User: The target is a lipocalin-like domain-containing protein: MATYYPLAAGNEWQYKQKDGSTYVNKVTAANGNEYQMHNSAANTSSTMKLEGQKYIMDALEAGNFQQWLGNDLNNGDSWEIKFKANGLDCILIMTVKDTNTTKEVEGKTYNNVLFIEAENKIVMNGTIMPLNFFTQYYYADGVGLVLTTSSAGDIHALVSYKLI

The starting antibody Fv, numbered sequentially along each chain, is: VH: QITLKESGPTLVKPTQTLTLTCTFSGFSLSAIERFISWIRQPPGKALEWLALILPNNLKYNNPSLKSRLTVTKDTSKNQVVLTMTNMDPVDTATYYCARTGKYQPLKYWGQGTLVTVSS VL: DIQMTQSPSSLSTSVGDRVTITCRASQGIDKGLAWYQQKPGKAPKLLIYEASNLASGVASRFSGSGSGTDFTFTISSLQPEDVATYFCQQSDEAHSTFGQGTKLEIK

Computed backbone of the complex, before any changes:
Amino acid sequence: MATYYPLAAGNEWQYKQKDGSTYVNKVTAANGNEYQMHNSAANTSSTMKLEGQKYIMDALEAGNFQQWLGNDLNNGDSWEIKFKANGLDCILIMTVKDTNTTKEVEGKTYNNVLFIEAENKIVMNGTIMPLNFFTQYYYADGVGLVLTTSSAGDIHALVSYKLI
Amino acid sequence: QITLKESGPTLVKPTQTLTLTCTFSGFSLSAIERFISWIRQPPGKALEWLALILPNNLKYNNPSLKSRLTVTKDTSKNQVVLTMTNMDPVDTATYYCARTGKYQPLKYWGQGTLVTVSS
Amino acid sequence: DIQMTQSPSSLSTSVGDRVTITCRASQGIDKGLAWYQQKPGKAPKLLIYEASNLASGVASRFSGSGSGTDFTFTISSLQPEDVATYFCQQSDEAHSTFGQGTKLEIK
């Protein structure tokens, strides 16, 4: 059974960005199947709910809970996340590209990696317009998010982590 | 440690073109946190939104000013540039750049730059 | 264009008092409303987004409520550092509209 996002209060992941700066994503609290997540770069918080094998999160719009991730995903699975940002209706289309790949990140090799690609679109006057912007998320079984990359050349690489 | 800073001239003569640069650092994990806006505030008056630029260079200008505004992005320099033509004394204001946070409109703001338009 | 009307335009009250500021949209905006604090010479600081959600790092004495066209911002117990101008912003369209602001002072 895969676990692409280990959840326990105190779990944390440190990431390095392209410019060398670092930040921490942390599980700050747990109550039943609900977990509070904090990102130190943006000083933002969100809630993640673990419902069976699905991770349900208000990652893009507070209080707007939608499937973010799952431990039981198959190649080609796809889902939409709809949200508002700065007065715009936005759509993130998540697609599973590979359920079992290998990634080398900051000199460490991760096996059993889930690769999800997100496509960004907006809704303008009832017409869906692609932003031509893609984000790649890599989740290693038993570890969590190990790498995020984007069409703009962003790189957020896992440099250390602590699991309770 | 997401930061933004406005730079450009502080004094502009009527009819001249204003060019302001927003330099930014410390970007987040997702595209939705990369929306950059220009906003201005005349002394003692309300804020006025000017323009929005998205990661793919899609742009939205305030309709009341749209013919005067051009926004461009230089990703190699982490910069967004606002150009505003035919400046007038009524355009005297503090000009801000700002960007979205994870769930939050206009979460991160630059310090602002006062631009005075006078002879 | 959605017009945002704030009330009152200014308010003078005492430390410890409850402060209430309202914002009305000219048409329905669901919960697409934010509240900002701006101190003299400083950029605005986001306090409340989506009508009622407290922004990260913001004191719990600040709160917001409402939906549709009528919105309320509250400071439960005014502190000296809360002297500022407060304003709302609608974000339910491709471009934003701001309220004219409420100047808050301590007697």

Model: Every structure and outcome here comes from computational prediction, and none has been measured.

User: VH K102 rests against target T44 and A59. If the binder carried VH K102F, would its predicted binding get stronger?

Model: No, it is predicted to weaken instead. The variant has no reliably placed complex, so its contacts are unknown. A rigid aromatic ring may be a poor substitute for flexible, charged lysine at this partly polar site.

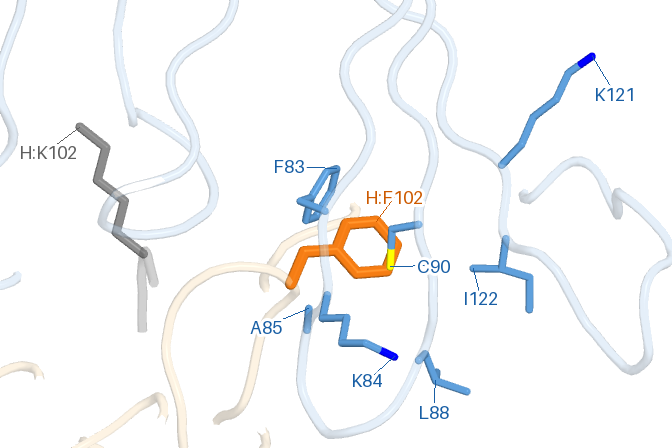
VH K102F is overlaid on the parent's pose near target F83, K84, A85 and L88, with the old side chain gray, the new one orange and target residues blue. The close-ups each come from a single predicted structure, whose polar contacts are dashed; some don't hold up in repeat predictions, and the text doesn't count them.

User: VH F35 lies against target A85 and C90. Rate VH F35A as positive, negative or null for predicted affinity.

Model: Negative, most likely. The binding arrangement becomes uncertain. Cutting the ring back to a methyl group probably removes useful nonpolar contact from CDR-H1.

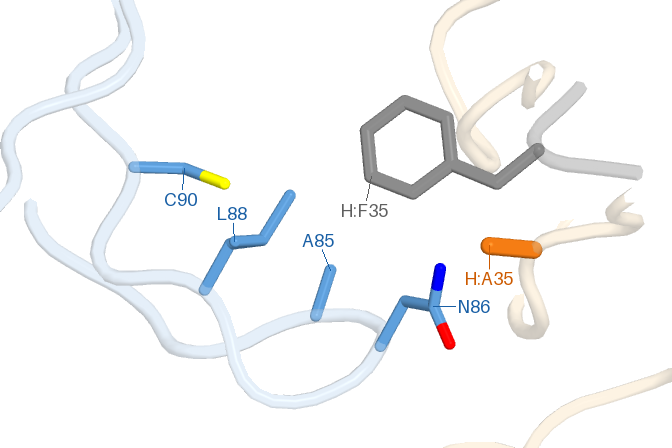
VH F35A is shown with target A85, N86, L88 and C90.

User: VH S37 only grazes target N86. What is the net effect when the parent sequence takes VH S37V?

Model: A net loss in predicted binding. No dependable pose emerges to explain it, though branched valine might crowd a spot suited to a small, polar residue.

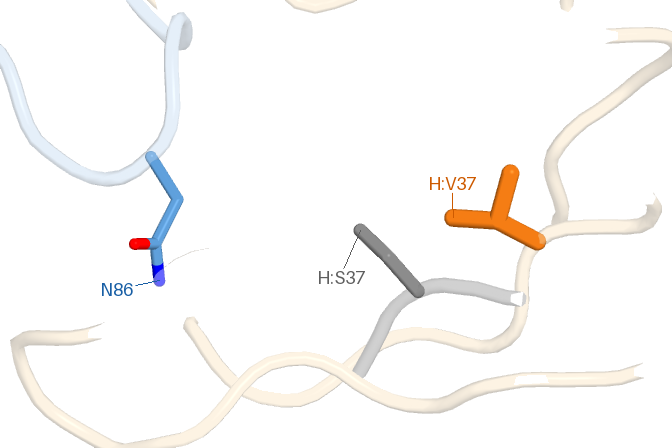
VH S37V is shown beside target N86.

User: VH P55 sits against target F133. Is binding lower or higher after VH P55W?

Model: Lower, by prediction. The new contacts cannot be assigned with confidence. Tryptophan may be too bulky here, and proline may help shape the CDR-H2 turn. The starting design remains the parent sequence.

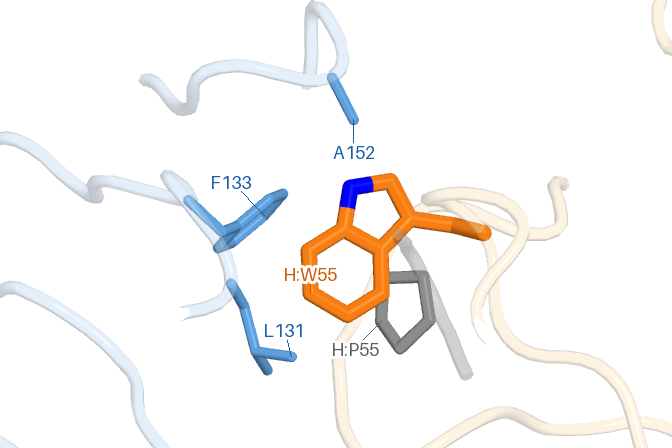
VH P55W appears with target L131, F133 and A152.

User: VL S91 shares a backbone-to-backbone hydrogen bond with target G87. Classify VL S91D as affinity-enhancing, affinity-reducing or neutral.

Model: Affinity-enhancing in the prediction, by a large margin, and it becomes the parent sequence. VL D91 keeps the same backbone bond. Elsewhere, VH R34 gains contact with target A152, VH F35 meets target N86, and VH T100 trades packing for a hydrogen bond to that asparagine. The aspartate's own contact does not explain the gain; it may act by settling the neighboring VH loops.

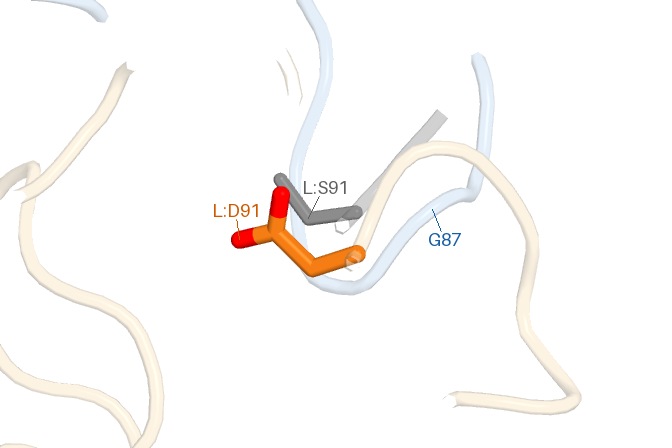
VL S91D is shown with target G87.

User: VH S30 makes only glancing contact with target F133. Would VH S30F strengthen binding?

Model: Yes, binding is expected to get stronger, and the substitution is carried forward. VH F30 reaches target L60 and W68, a hydrophobic patch that likely suits a large ring better than a small hydroxyl. That appears to outweigh the contacts lost between VH Y103 and target S46, and between VL S56 and target N43.

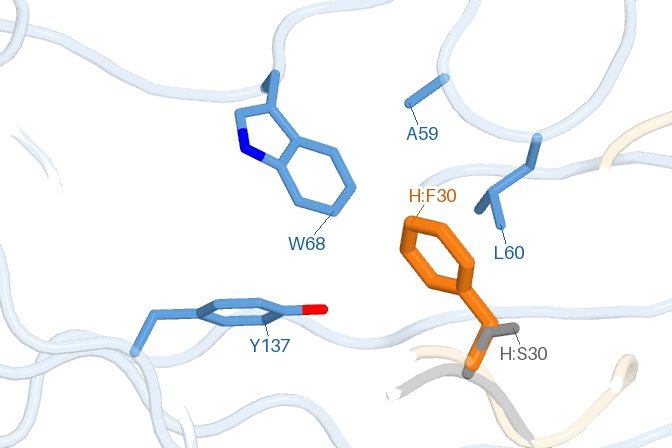
VH S30F appears among target A59, L60, W68 and Y137.

User: VH Y60 currently touches target L88. Is VH Y60L positive, negative or null for affinity?

Model: Most likely positive, according to the prediction, so it joins the parent sequence. Leucine contacts both L88 and M124 on the target. VH L52 and T100 gain packing against target N86, and VH L58 against target M129, while VH Y103 loses it with target A59. A compact aliphatic side chain may let CDR-H2 fit this nonpolar surface more closely.

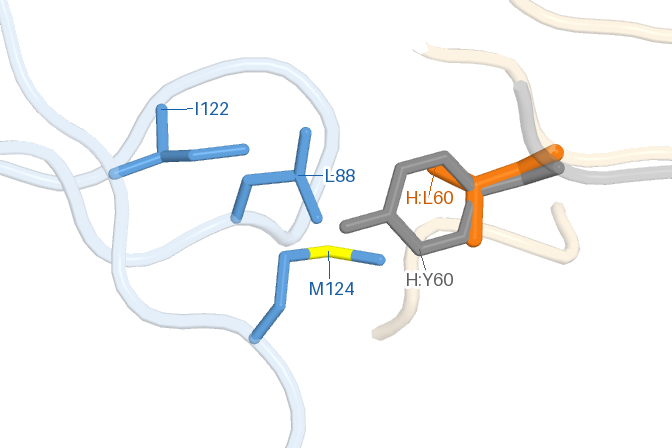
VH Y60L is shown with target L88, I122 and M124.

User: VH G101 has no consistent contact with the target. What is the net effect of VH G101S?

Model: No net effect on computed binding, so the parent sequence stays. Serine brushes target A42 and T44, while VH T100 loses its packing with target N86 and VL S56 its hydrogen bond to the target N43 backbone. There seems to be room for a small side chain, with little reward for it alone.

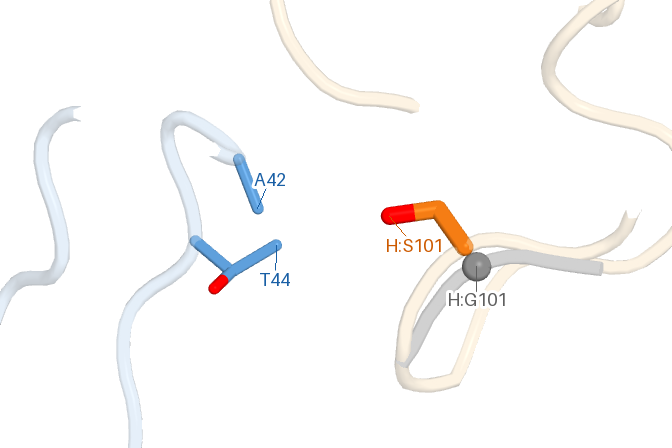
VH G101S is shown near target A42 and T44.

User: VH K59 and G101 make no lasting target contact, while VH T100 packs against and hydrogen-bonds to target N86. Is binding lower or higher after VH K59T, T100N and G101S together?

Model: Higher, as modelled, and all three are kept. VH T59 stays out of contact, VH N100 hydrogen-bonds to target N86, and VH S101 skims target A42 and T44. VH K102 and Y103 now bond to the target S45 backbone, giving up their respective bonds to target S46 and D58. VH N56 adds a backbone bond with target L131, and VH L29 leaves target T148.

A rearranged hydrogen-bond network around CDR-H3 may be responsible. No single substitution can take the credit, since only VH G101S is examined alone, and there it is neutral.

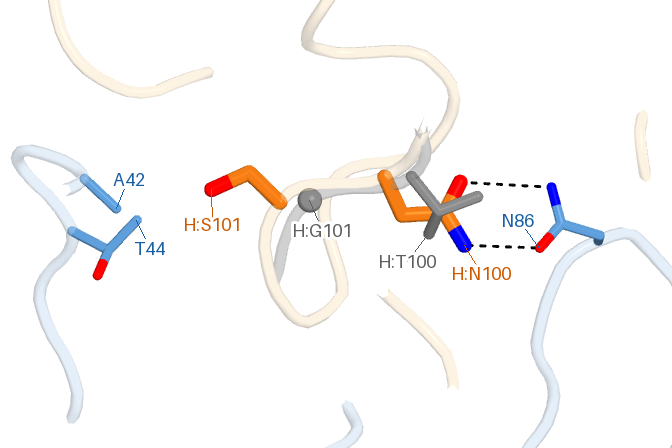
VH T100N and G101S appear with target A42, T44 and N86.

User: VH Y103 bonds to the target S45 backbone and lies along target A59, L60, E61 and A62. How would you classify VH Y103F?

Model: Neutral for predicted affinity, and the parent sequence keeps tyrosine. Phenylalanine covers the same stretch without the hydrogen bond. The VH K102 bond to target S45 and the backbone pairing of VH N56 with target L131 also disappear. This suggests that the ring matters more than its hydroxyl.

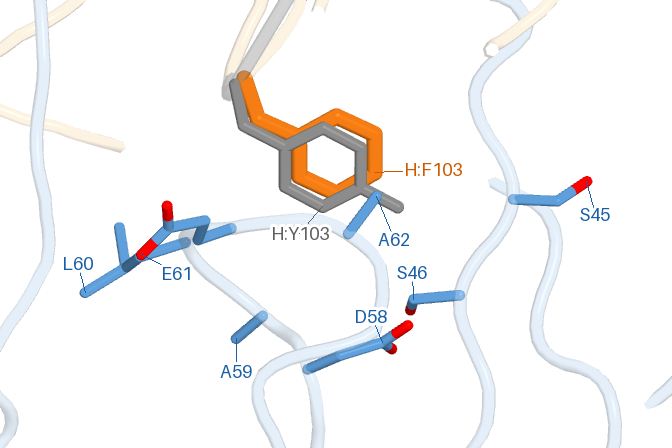
VH Y103F is shown with target S45, S46 and the stretch from D58 to A62.

User: VH I32 nestles against target F83 and A85. If the binder carried VH I32P, would it bind more strongly?

Model: No, predicted binding is far weaker. Proline contacts target T135 instead, and VH F27 loses target Y23, A41 and A42. New contacts from VH F30 to target A59 and VH P55 to target L131 do not compensate. Proline restricts the backbone and lacks an amide hydrogen, so it probably distorts CDR-H1 as well as removing isoleucine's hydrophobic fit.

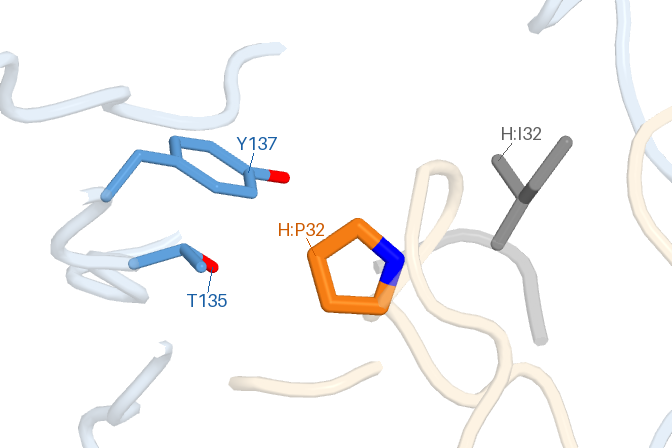
VH I32P is shown near target T135 and Y137, with the parent binder overlaid on the variant's pose.

User: VH A31 touches target N120 and F133, and VH F35 touches target N86 and L131. VH K102 contacts target A59 and bonds to the target S45 backbone. Rate the combination of VH A31M, F35Q and K102I.

Model: Most likely negative for predicted affinity, so none is kept. VH M31 adds target L131, VH Q35 only grazes target N86 and L88, and VH I102 moves to target L60 without lysine's hydrogen bond. VH I32 also loses target F83, and VH N56 its bond to target P130. Losing the ring and the lysine could both hurt, consistent with VH F35A and K102F, but the three effects cannot be separated.

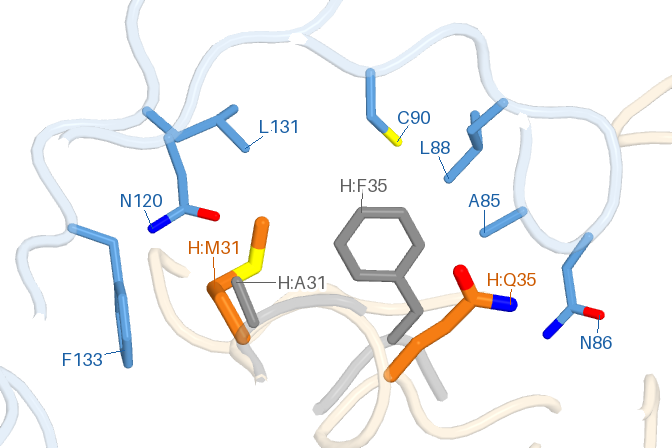
VH A31M and F35Q appear with target N86, L88, N120, L131 and F133.

User: VH F30 rests on target L60 and W68. What is the net effect of VH F30I?

Model: A net loss in modelled binding, so phenylalanine stays. Isoleucine retains target L60 but misses W68. VH L29 gains contacts with target T135 and T148, and VH F35 with target C90, but VH F27 loses target A41 and A42, and VH S28 its bond to target H156. Since serine also fares worse than phenylalanine, the ring's reach probably matters beyond hydrophobicity alone.

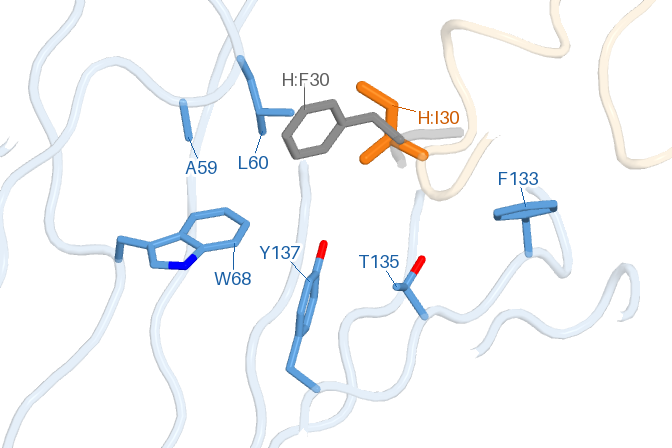
VH F30I is shown with target L60, W68, F133 and T135.

User: VL D92 forms a salt bridge and a backbone hydrogen bond with target K84. Is binding lower or higher after VL D92A?

Model: Neither; predicted binding is essentially the same, and the parent sequence is unchanged. Alanine gives up both interactions and just brushes target G87. The charge pair may contribute little because water competes well for both partners.

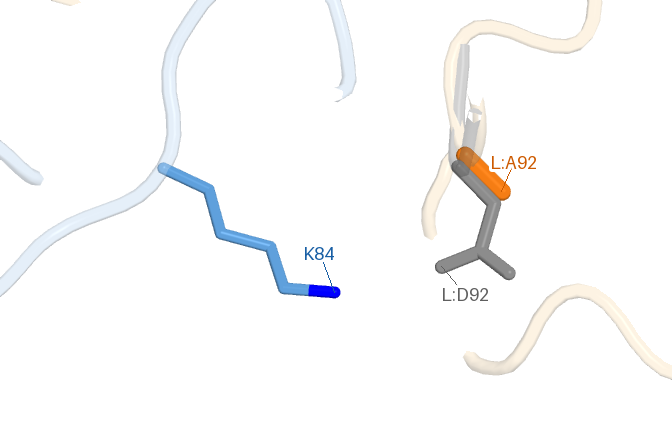
VL D92A is shown beside target K84.

User: Which design comes out best overall?

Model: The one carrying VL S91D with VH S30F, K59T, Y60L, T100N and G101S. It has a confidently modelled interface and is predicted to bind far better than the start: VH: QITLKESGPTLVKPTQTLTLTCTFSGFSLFAIERFISWIRQPPGKALEWLALILPNNLTLNNPSLKSRLTVTKDTSKNQVVLTMTNMDPVDTATYYCARNSKYQPLKYWGQGTLVTVSS VL: DIQMTQSPSSLSTSVGDRVTITCRASQGIDKGLAWYQQKPGKAPKLLIYEASNLASGVASRFSGSGSGTDFTFTISSLQPEDVATYFCQQDDEAHSTFGQGTKLEIK

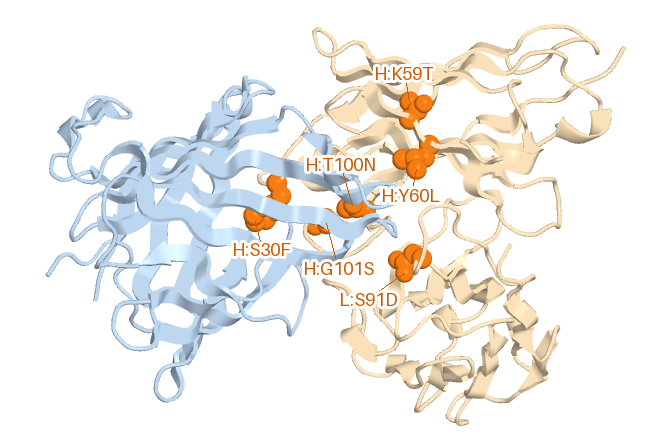
The whole complex shows the target in pale blue and the binder in pale orange, with side chains that differ from the start as orange spheres.

User: What does this target want from a binder?

Model: The predictions favor a largely hydrophobic interface led by VH. In CDR-H1, that means an aromatic ring at VH 30 for target L60 and W68, isoleucine at VH 32 for target F83 and A85, and phenylalanine at VH 35 for target N86 and L131. In CDR-H2, they favor proline at VH 55 against target F133 and leucine at VH 60 against target L88 and M124. Either tyrosine or phenylalanine serves at VH 103, along target A59 to A62.

Among polar residues, they favor aspartate at VL 91, beside target G87, and lysine at VH 102, bonding to target S45. VH N100, facing target N86, is supported only in combination with VH T59 and S101, and the VL D92 salt bridge appears dispensable.

They argue against proline at VH 32, smaller replacements for the rings at VH 30 and 35, valine at VH 37, and bulky aromatics at VH 55 or 102.